Mutating a nanobody against the endonuclease VapC

The target is the tRNA(fMet)-specific endonuclease VapC from Pasteurellaceae.

Target sequence, possibly a single domain: MYMLDTNTVSYFFRGNANVVAKLKSINPERLCISSVTAAELVYGVAKRNNGQLSQFLDYFLSSVKVLDWNYRCAELYGKLRAEMEKMAK

Starting nanobody, numbered sequentially rather than by an antibody scheme: QVQLQESGGGLVQAGGSLRLSCAASGSDLSYGPRGWYRQAPGKQREFVAISSRLTIKYAGSVKGRFTISRDNAKNTVYLQMNSLEPEDTAVYYCNVENIFGDYWGQGTQVTVSA

All structures and binding effects here are inferred by computation, and none is measured.

Trial 1 puts S30K, R53L, L54T and F100I into the starting nanobody, our initial working design, and predicted affinity decreases. Neither version has a reliable placement on the target, so contacts cannot explain the difference.

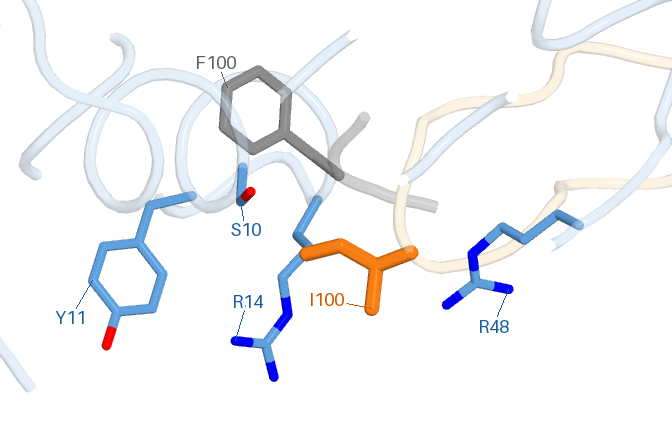
F100I, with the old side chain gray, the new one orange, and target S10, Y11, R14 and R48 blue. The close-ups each come from a single predicted structure, whose polar contacts are dashed; the discussion ignores those that don't recur across predictions.

Trial 2 tries S30R, R34K, S52F and I99K, and the modelled interaction gets weaker. The set adds positive charge and a bulky CDR2 ring, but the binding geometry is too uncertain to blame either.

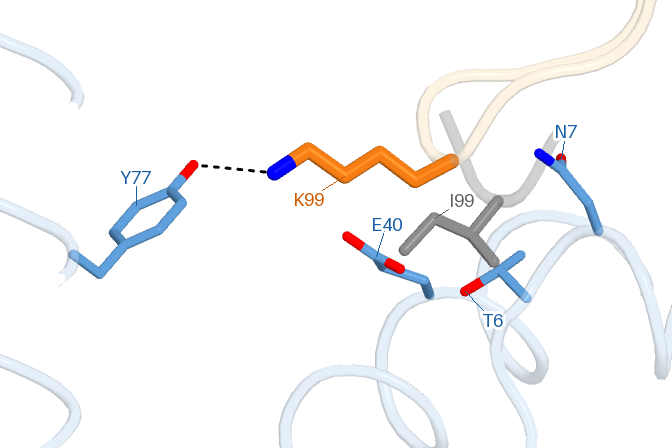
I99K with target T6, N7, E40 and Y77.

Trial 3 combines S27A, D28V and R53K, and the modelled interface deteriorates. CDR1 becomes less polar, and the nanobody still has no convincing place to sit.

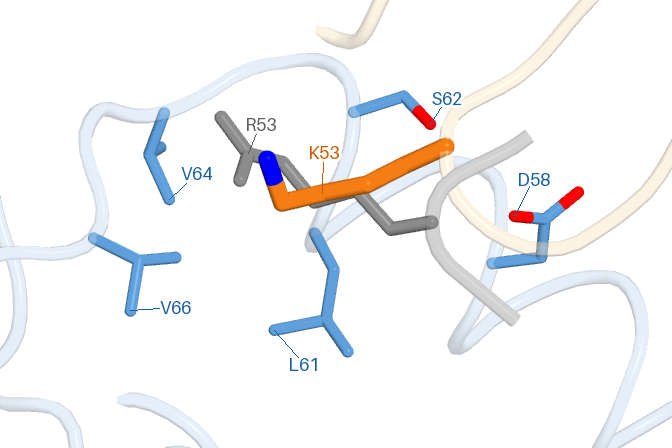
R53K with target D58, L61, S62, V64 and V66.

With S30R and T55S in trial 4, predicted affinity decreases. Adding a charge in CDR1 and removing a methyl group in CDR2 leaves the placement unresolved.

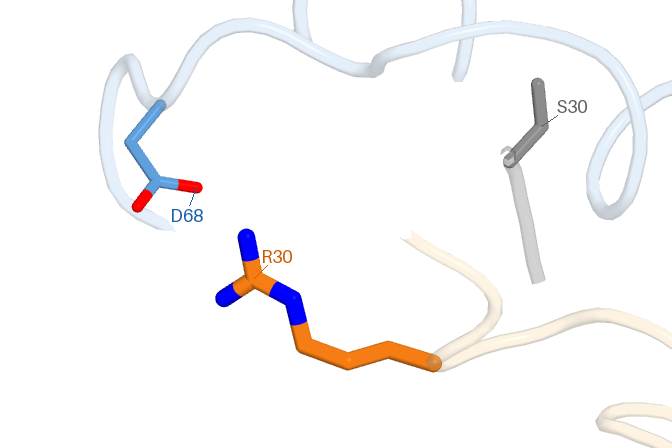
S30R with target D68.

Trial 5 makes S30R, S52D, N98R and F100Y, giving a weaker modelled interaction. There are again no dependable contacts to interpret, and the starting sequence remains the working design.

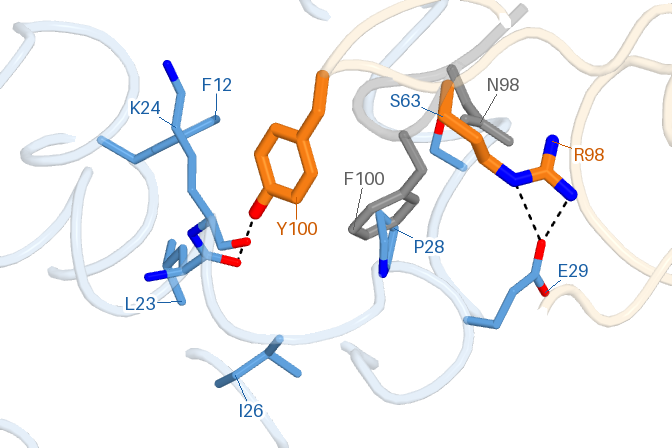
F100Y and N98R with target F12, K24, P28 and S63.

Trial 6 brings in P33R, S52G, E97D and F100W, and the modelled interface improves. All four are carried forward, and the nanobody now has a credible position. In CDR3, W100 lies against target K24, P28, L31 and S63 and hydrogen-bonds to the target I26 backbone, while D97 rests on target Y59. In CDR1, R33 hydrogen-bonds to target Q55 and leans on target D58 and Y59. G52 in CDR2 just grazes target D58 and S62.

Tryptophan plausibly suits its site because it offers a broad ring and an NH donor that phenylalanine lacks, and glycine may let CDR2 approach the target helix closely. The mutations arrive together, though, so none can take the credit alone.

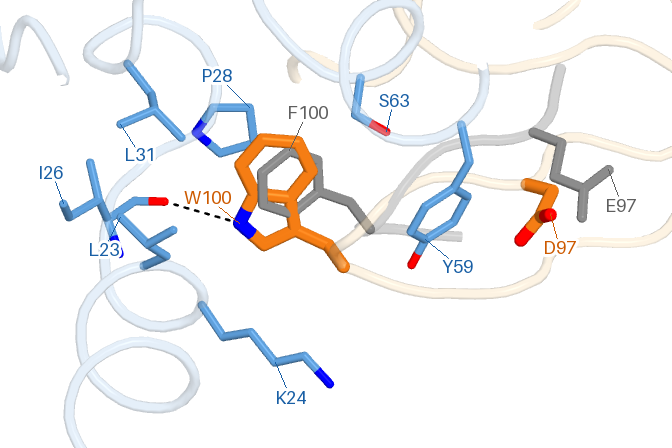
F100W and E97D with target K24, I26, P28, L31, Y59 and S63.

Trial 7 tests G52A and L54D in CDR2, and predicted affinity decreases sharply. In the working design, L54 sits against target L57, D58 and L61, and its backbone hydrogen-bonds to that aspartate. The variant cannot be placed reliably. An acid would probably be unwelcome beside two leucines and another acid, and alanine may also crowd the loop.

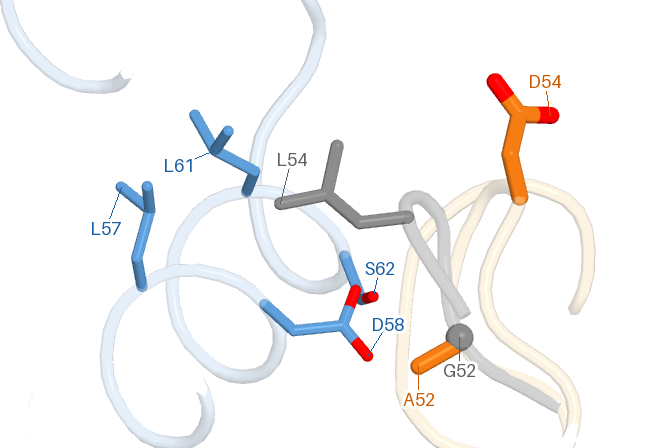
L54D and G52A with target L57, D58, L61 and S62.

Trial 8 pairs G52N with T55V, and the modelled interaction gets much weaker, with no trustworthy placement. T55 hydrogen-bonds to target D58, and valine has a similar shape but no hydroxyl to do so. Asparagine also adds bulk where glycine lies near the target, so either mutation could be responsible.

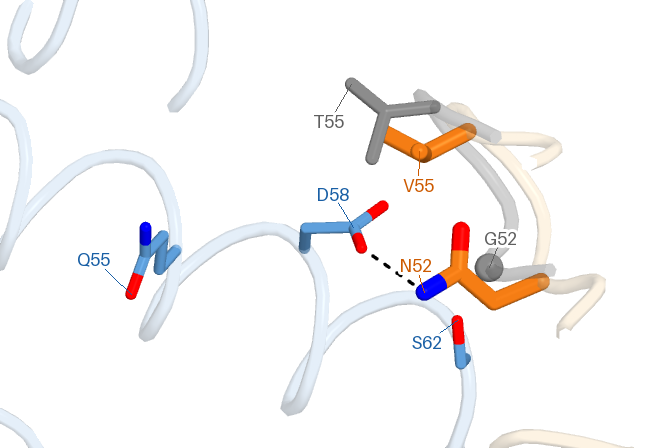
G52N and T55V with target Q55, D58 and S62.

After R53T and D97W in trial 9, the modelled interface deteriorates. R53 in CDR2 uses its backbone to hydrogen-bond with target D58 and S62, while its side chain bonds to the backbone of target L61 and V64 and lies along target L61, S62 and V66. Threonine is probably too short for that role, and tryptophan may not fit where D97 meets target Y59. The variant's own contacts are uncertain.

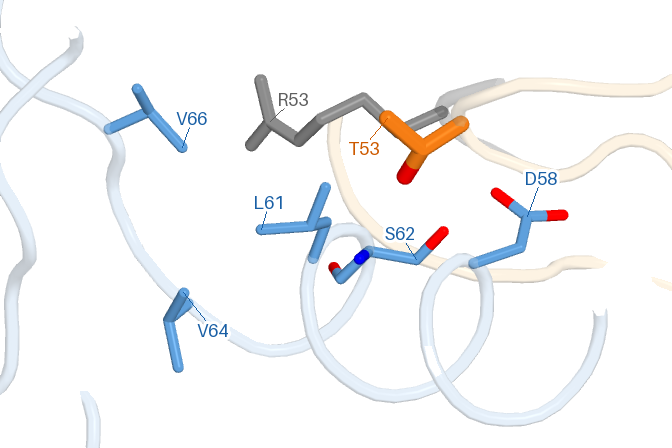
R53T with target D58, L61, S62, V64 and V66.

Trial 10 introduces D28N, L29M, G52L and I99L, and predicted affinity decreases greatly. Neutralizing D28 should ease repulsion from target E29, and L29 has little contact to lose, yet the nanobody no longer settles convincingly. Leucine may be too large at position 52. It may also fit poorly in place of I99, which nestles against target F12, Y59 and S63.

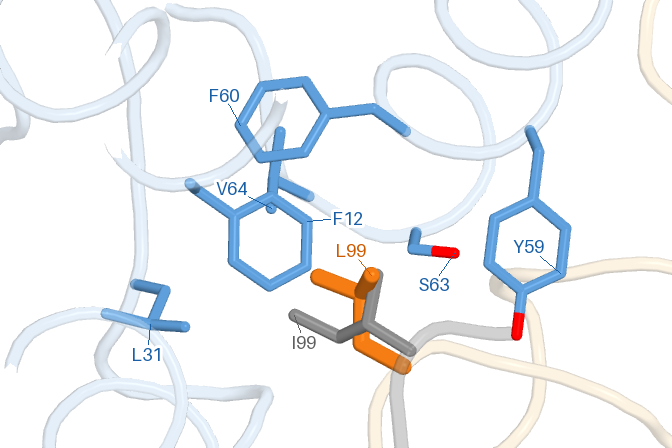
I99L with target F12, L31, Y59, F60, S63 and V64.

Trial 11 uses Y31V, G52A, L54F and I99L, and the modelled interaction becomes far weaker, leaving no dependable geometry. The CDR1 ring that meets target S63 and K65 is removed, and two hydrophobic contacts are reshaped. Each replacement of G52 has accompanied a large loss, which suggests limited room, although none is tested alone.

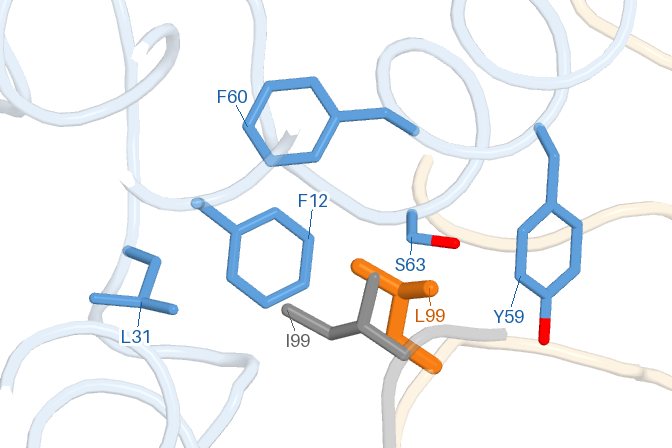
I99L with target F12, L31, Y59, F60 and S63.

Trial 12 applies S30R and T55S, and predicted affinity increases, so both join the working design. S30 has no consistent partner, whereas R30 reaches target E29 to form a salt bridge. S55 keeps the hydrogen bond to target D58, suggesting that the hydroxyl matters more than threonine's methyl. Elsewhere, W100 gains a bond to the target K24 backbone, and D28 no longer presses against the like-charged target E29.

The same pair is unfavorable in trial 4. A likely reading is that the salt bridge only helps once the other contacts hold the nanobody in position.

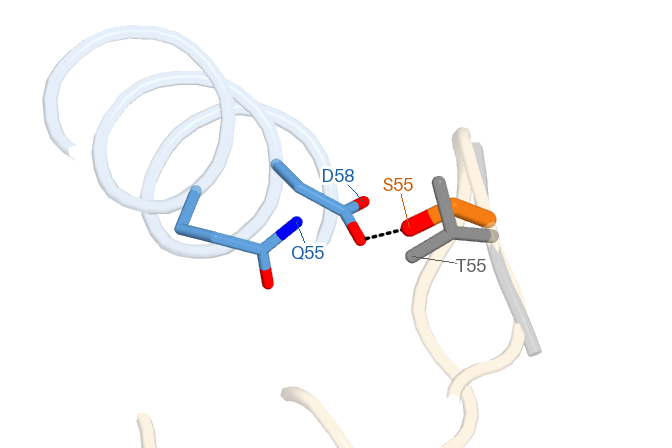
T55S with target Q55 and D58.

In trial 13, D28A, L29V and K57N make the modelled interaction stronger, and all three are kept. The contacts do not explain this well. Before and after, position 28 only brushes target P28, position 29 has no steady partner, and position 57 skims target Q55. R33 even loses its contact with target D58. Removing an acid from the vicinity of target E29 may help, but that is conjecture.

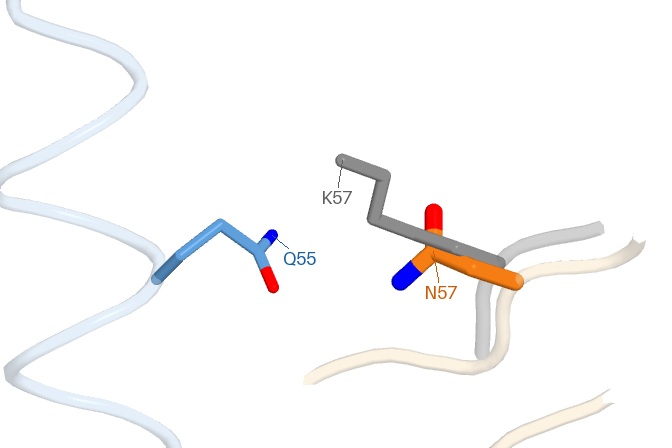
K57N with target Q55.

Trial 14 makes R33W and R53N, and predicted affinity decreases. W33 touches target Q55, D58 and Y59, where R33 meets only the tyrosine, and D97 gains a hydrogen bond to that tyrosine. However, N53 gives up the bond to the target V64 backbone and the packing against target L61 and V66, and L54 slips off target L57. The CDR2 losses seem to outweigh the added contacts.

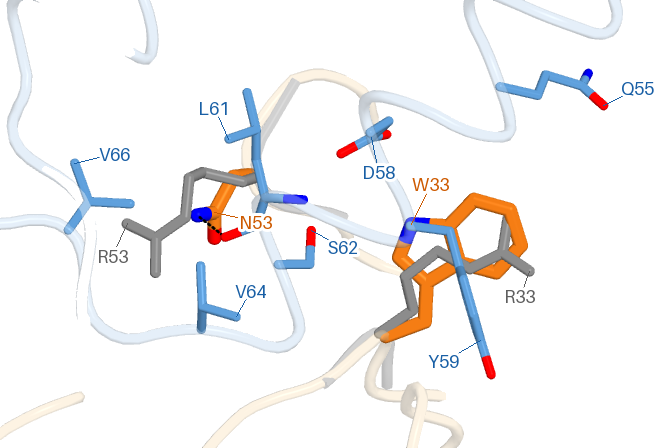
R53N and R33W with target Q55, D58, Y59, L61, V64 and V66.

With G32D and R53F in trial 15, the modelled interface deteriorates badly. G32 in CDR1 shares a backbone-to-backbone hydrogen bond with target S62, which D32 hardly reaches. F53 covers the same target residues that arginine lies along, but its ring cannot hydrogen-bond to the backbone of target L61 and V64. CDR1 also rearranges: R30 trades target E29 for D68, and Y31 leaves target S63 and K65. New contacts from V29 to target V64 and from the Y31 backbone to target S62 apparently do not compensate.

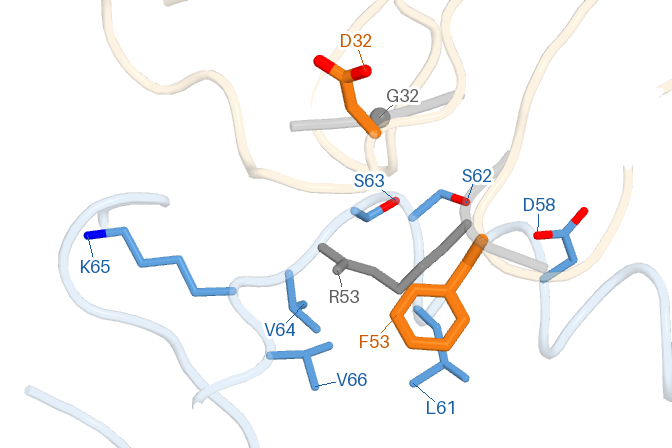
R53F and G32D with target L61, S62, S63, V64 and V66.

Trial 16 combines R30L, R53H, I99Y and W100F, and predicted affinity decreases steeply, with no reliable placement left. Leucine cannot form the salt bridge to target E29, histidine lacks arginine's reach, and phenylalanine cannot donate to the backbone of target K24 and I26. Tyrosine may also crowd target F12 and Y59. These effects cannot be separated.

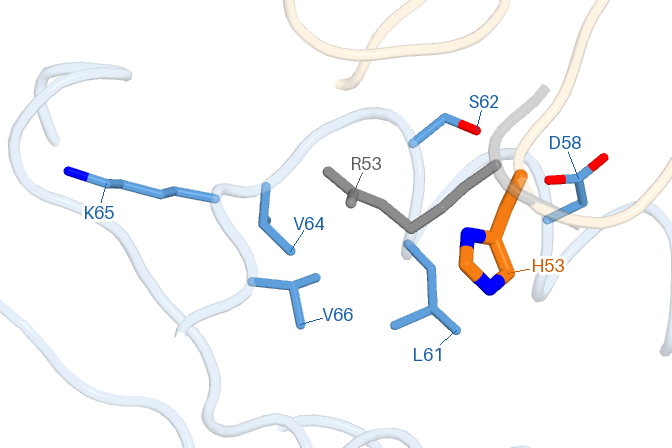
R53H with target D58, L61, S62, V64 and V66.

Trial 17 tests S27R, R30H, Y31L and N98K, and the modelled interaction gets weaker. Both S27 and R30 engage target E29, whereas R27 finds no stable partner and H30 makes only glancing contact. Leucine at position 31 retains target S63 and V64 but misses K65, and K98 in CDR3 loses a backbone hydrogen bond to target Y59. Gains by A28 on target P28 and by R33 on target Q55 and D58 appear insufficient.

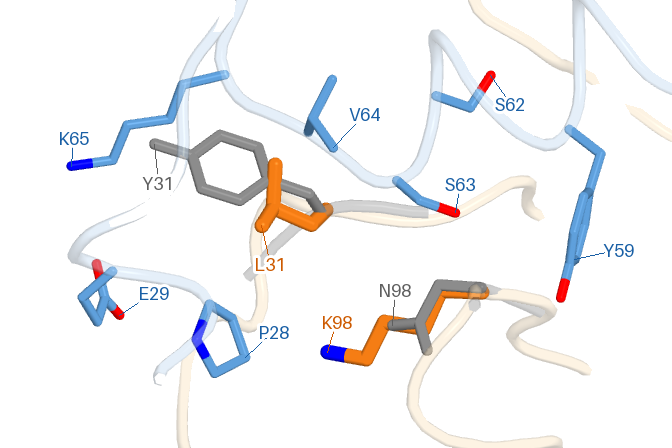
Y31L and N98K with target Y59, S63, V64 and K65.

Trial 18 brings S27G, G32M and R53K, and the modelled interface deteriorates severely. G27 loses touch with target E29, the R30 salt bridge breaks, and Y31 lifts off target S63. M32 keeps the backbone bond to target S62, though its bulk may disturb the loop. K53 preserves the charge but loses target V66 and the bonds to the backbone of target L61 and V64, suggesting that arginine's forked hydrogen-bond donor matters more than charge alone.

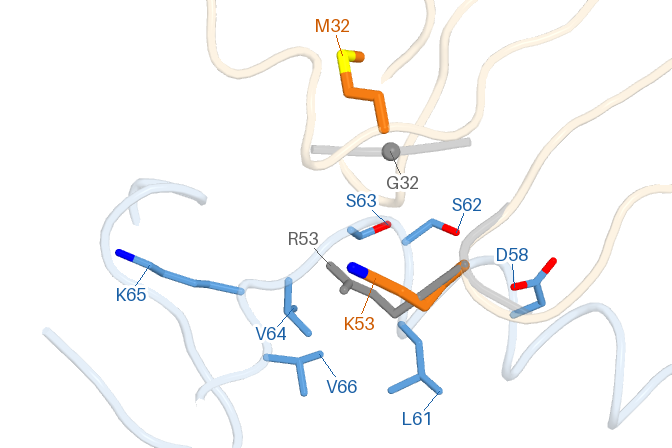
R53K and G32M with target L61, S62, S63, V64 and V66.

The best design overall comes from trial 13 and carries D28A, L29V, S30R, P33R, S52G, T55S, K57N, E97D and F100W. Its predicted binding is far better than that of the start, with moderate confidence in the modelled interface.

Final sequence: QVQLQESGGGLVQAGGSLRLSCAASGSAVRYGRRGWYRQAPGKQREFVAISGRLSINYAGSVKGRFTISRDNAKNTVYLQMNSLEPEDTAVYYCNVDNIWGDYWGQGTQVTVSA

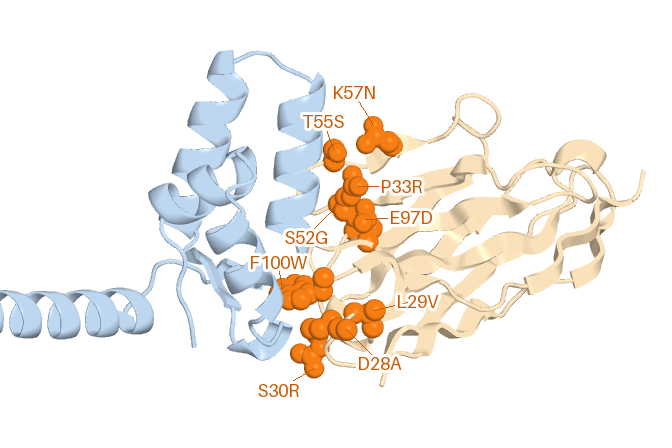
The final complex, with the target pale blue, the nanobody pale orange and its mutated side chains as orange spheres.

The predictions favor a binder that grips the target from L57 to V66, using many backbone hydrogen bonds. In CDR2, that means arginine at 53 to reach the target backbone, leucine at 54 beside the target leucines, and a small hydroxyl side chain at 55 for target D58. In CDR3, they favor D97 and N98 against target Y59, isoleucine at 99 against target F12 and Y59, and tryptophan at 100 for both packing and hydrogen bonding around target K24 to P28. CDR1 contributes arginine at 30 for target E29, tyrosine at 31 across target S63 to K65, and arginine at 33 on target Y59.

They disfavor replacing the binder's glycines at 32 and 52, putting an acid at 54, or treating lysine and leucine as safe substitutes for R53 and I99. Each of these preferences is inferred from mutations made in groups.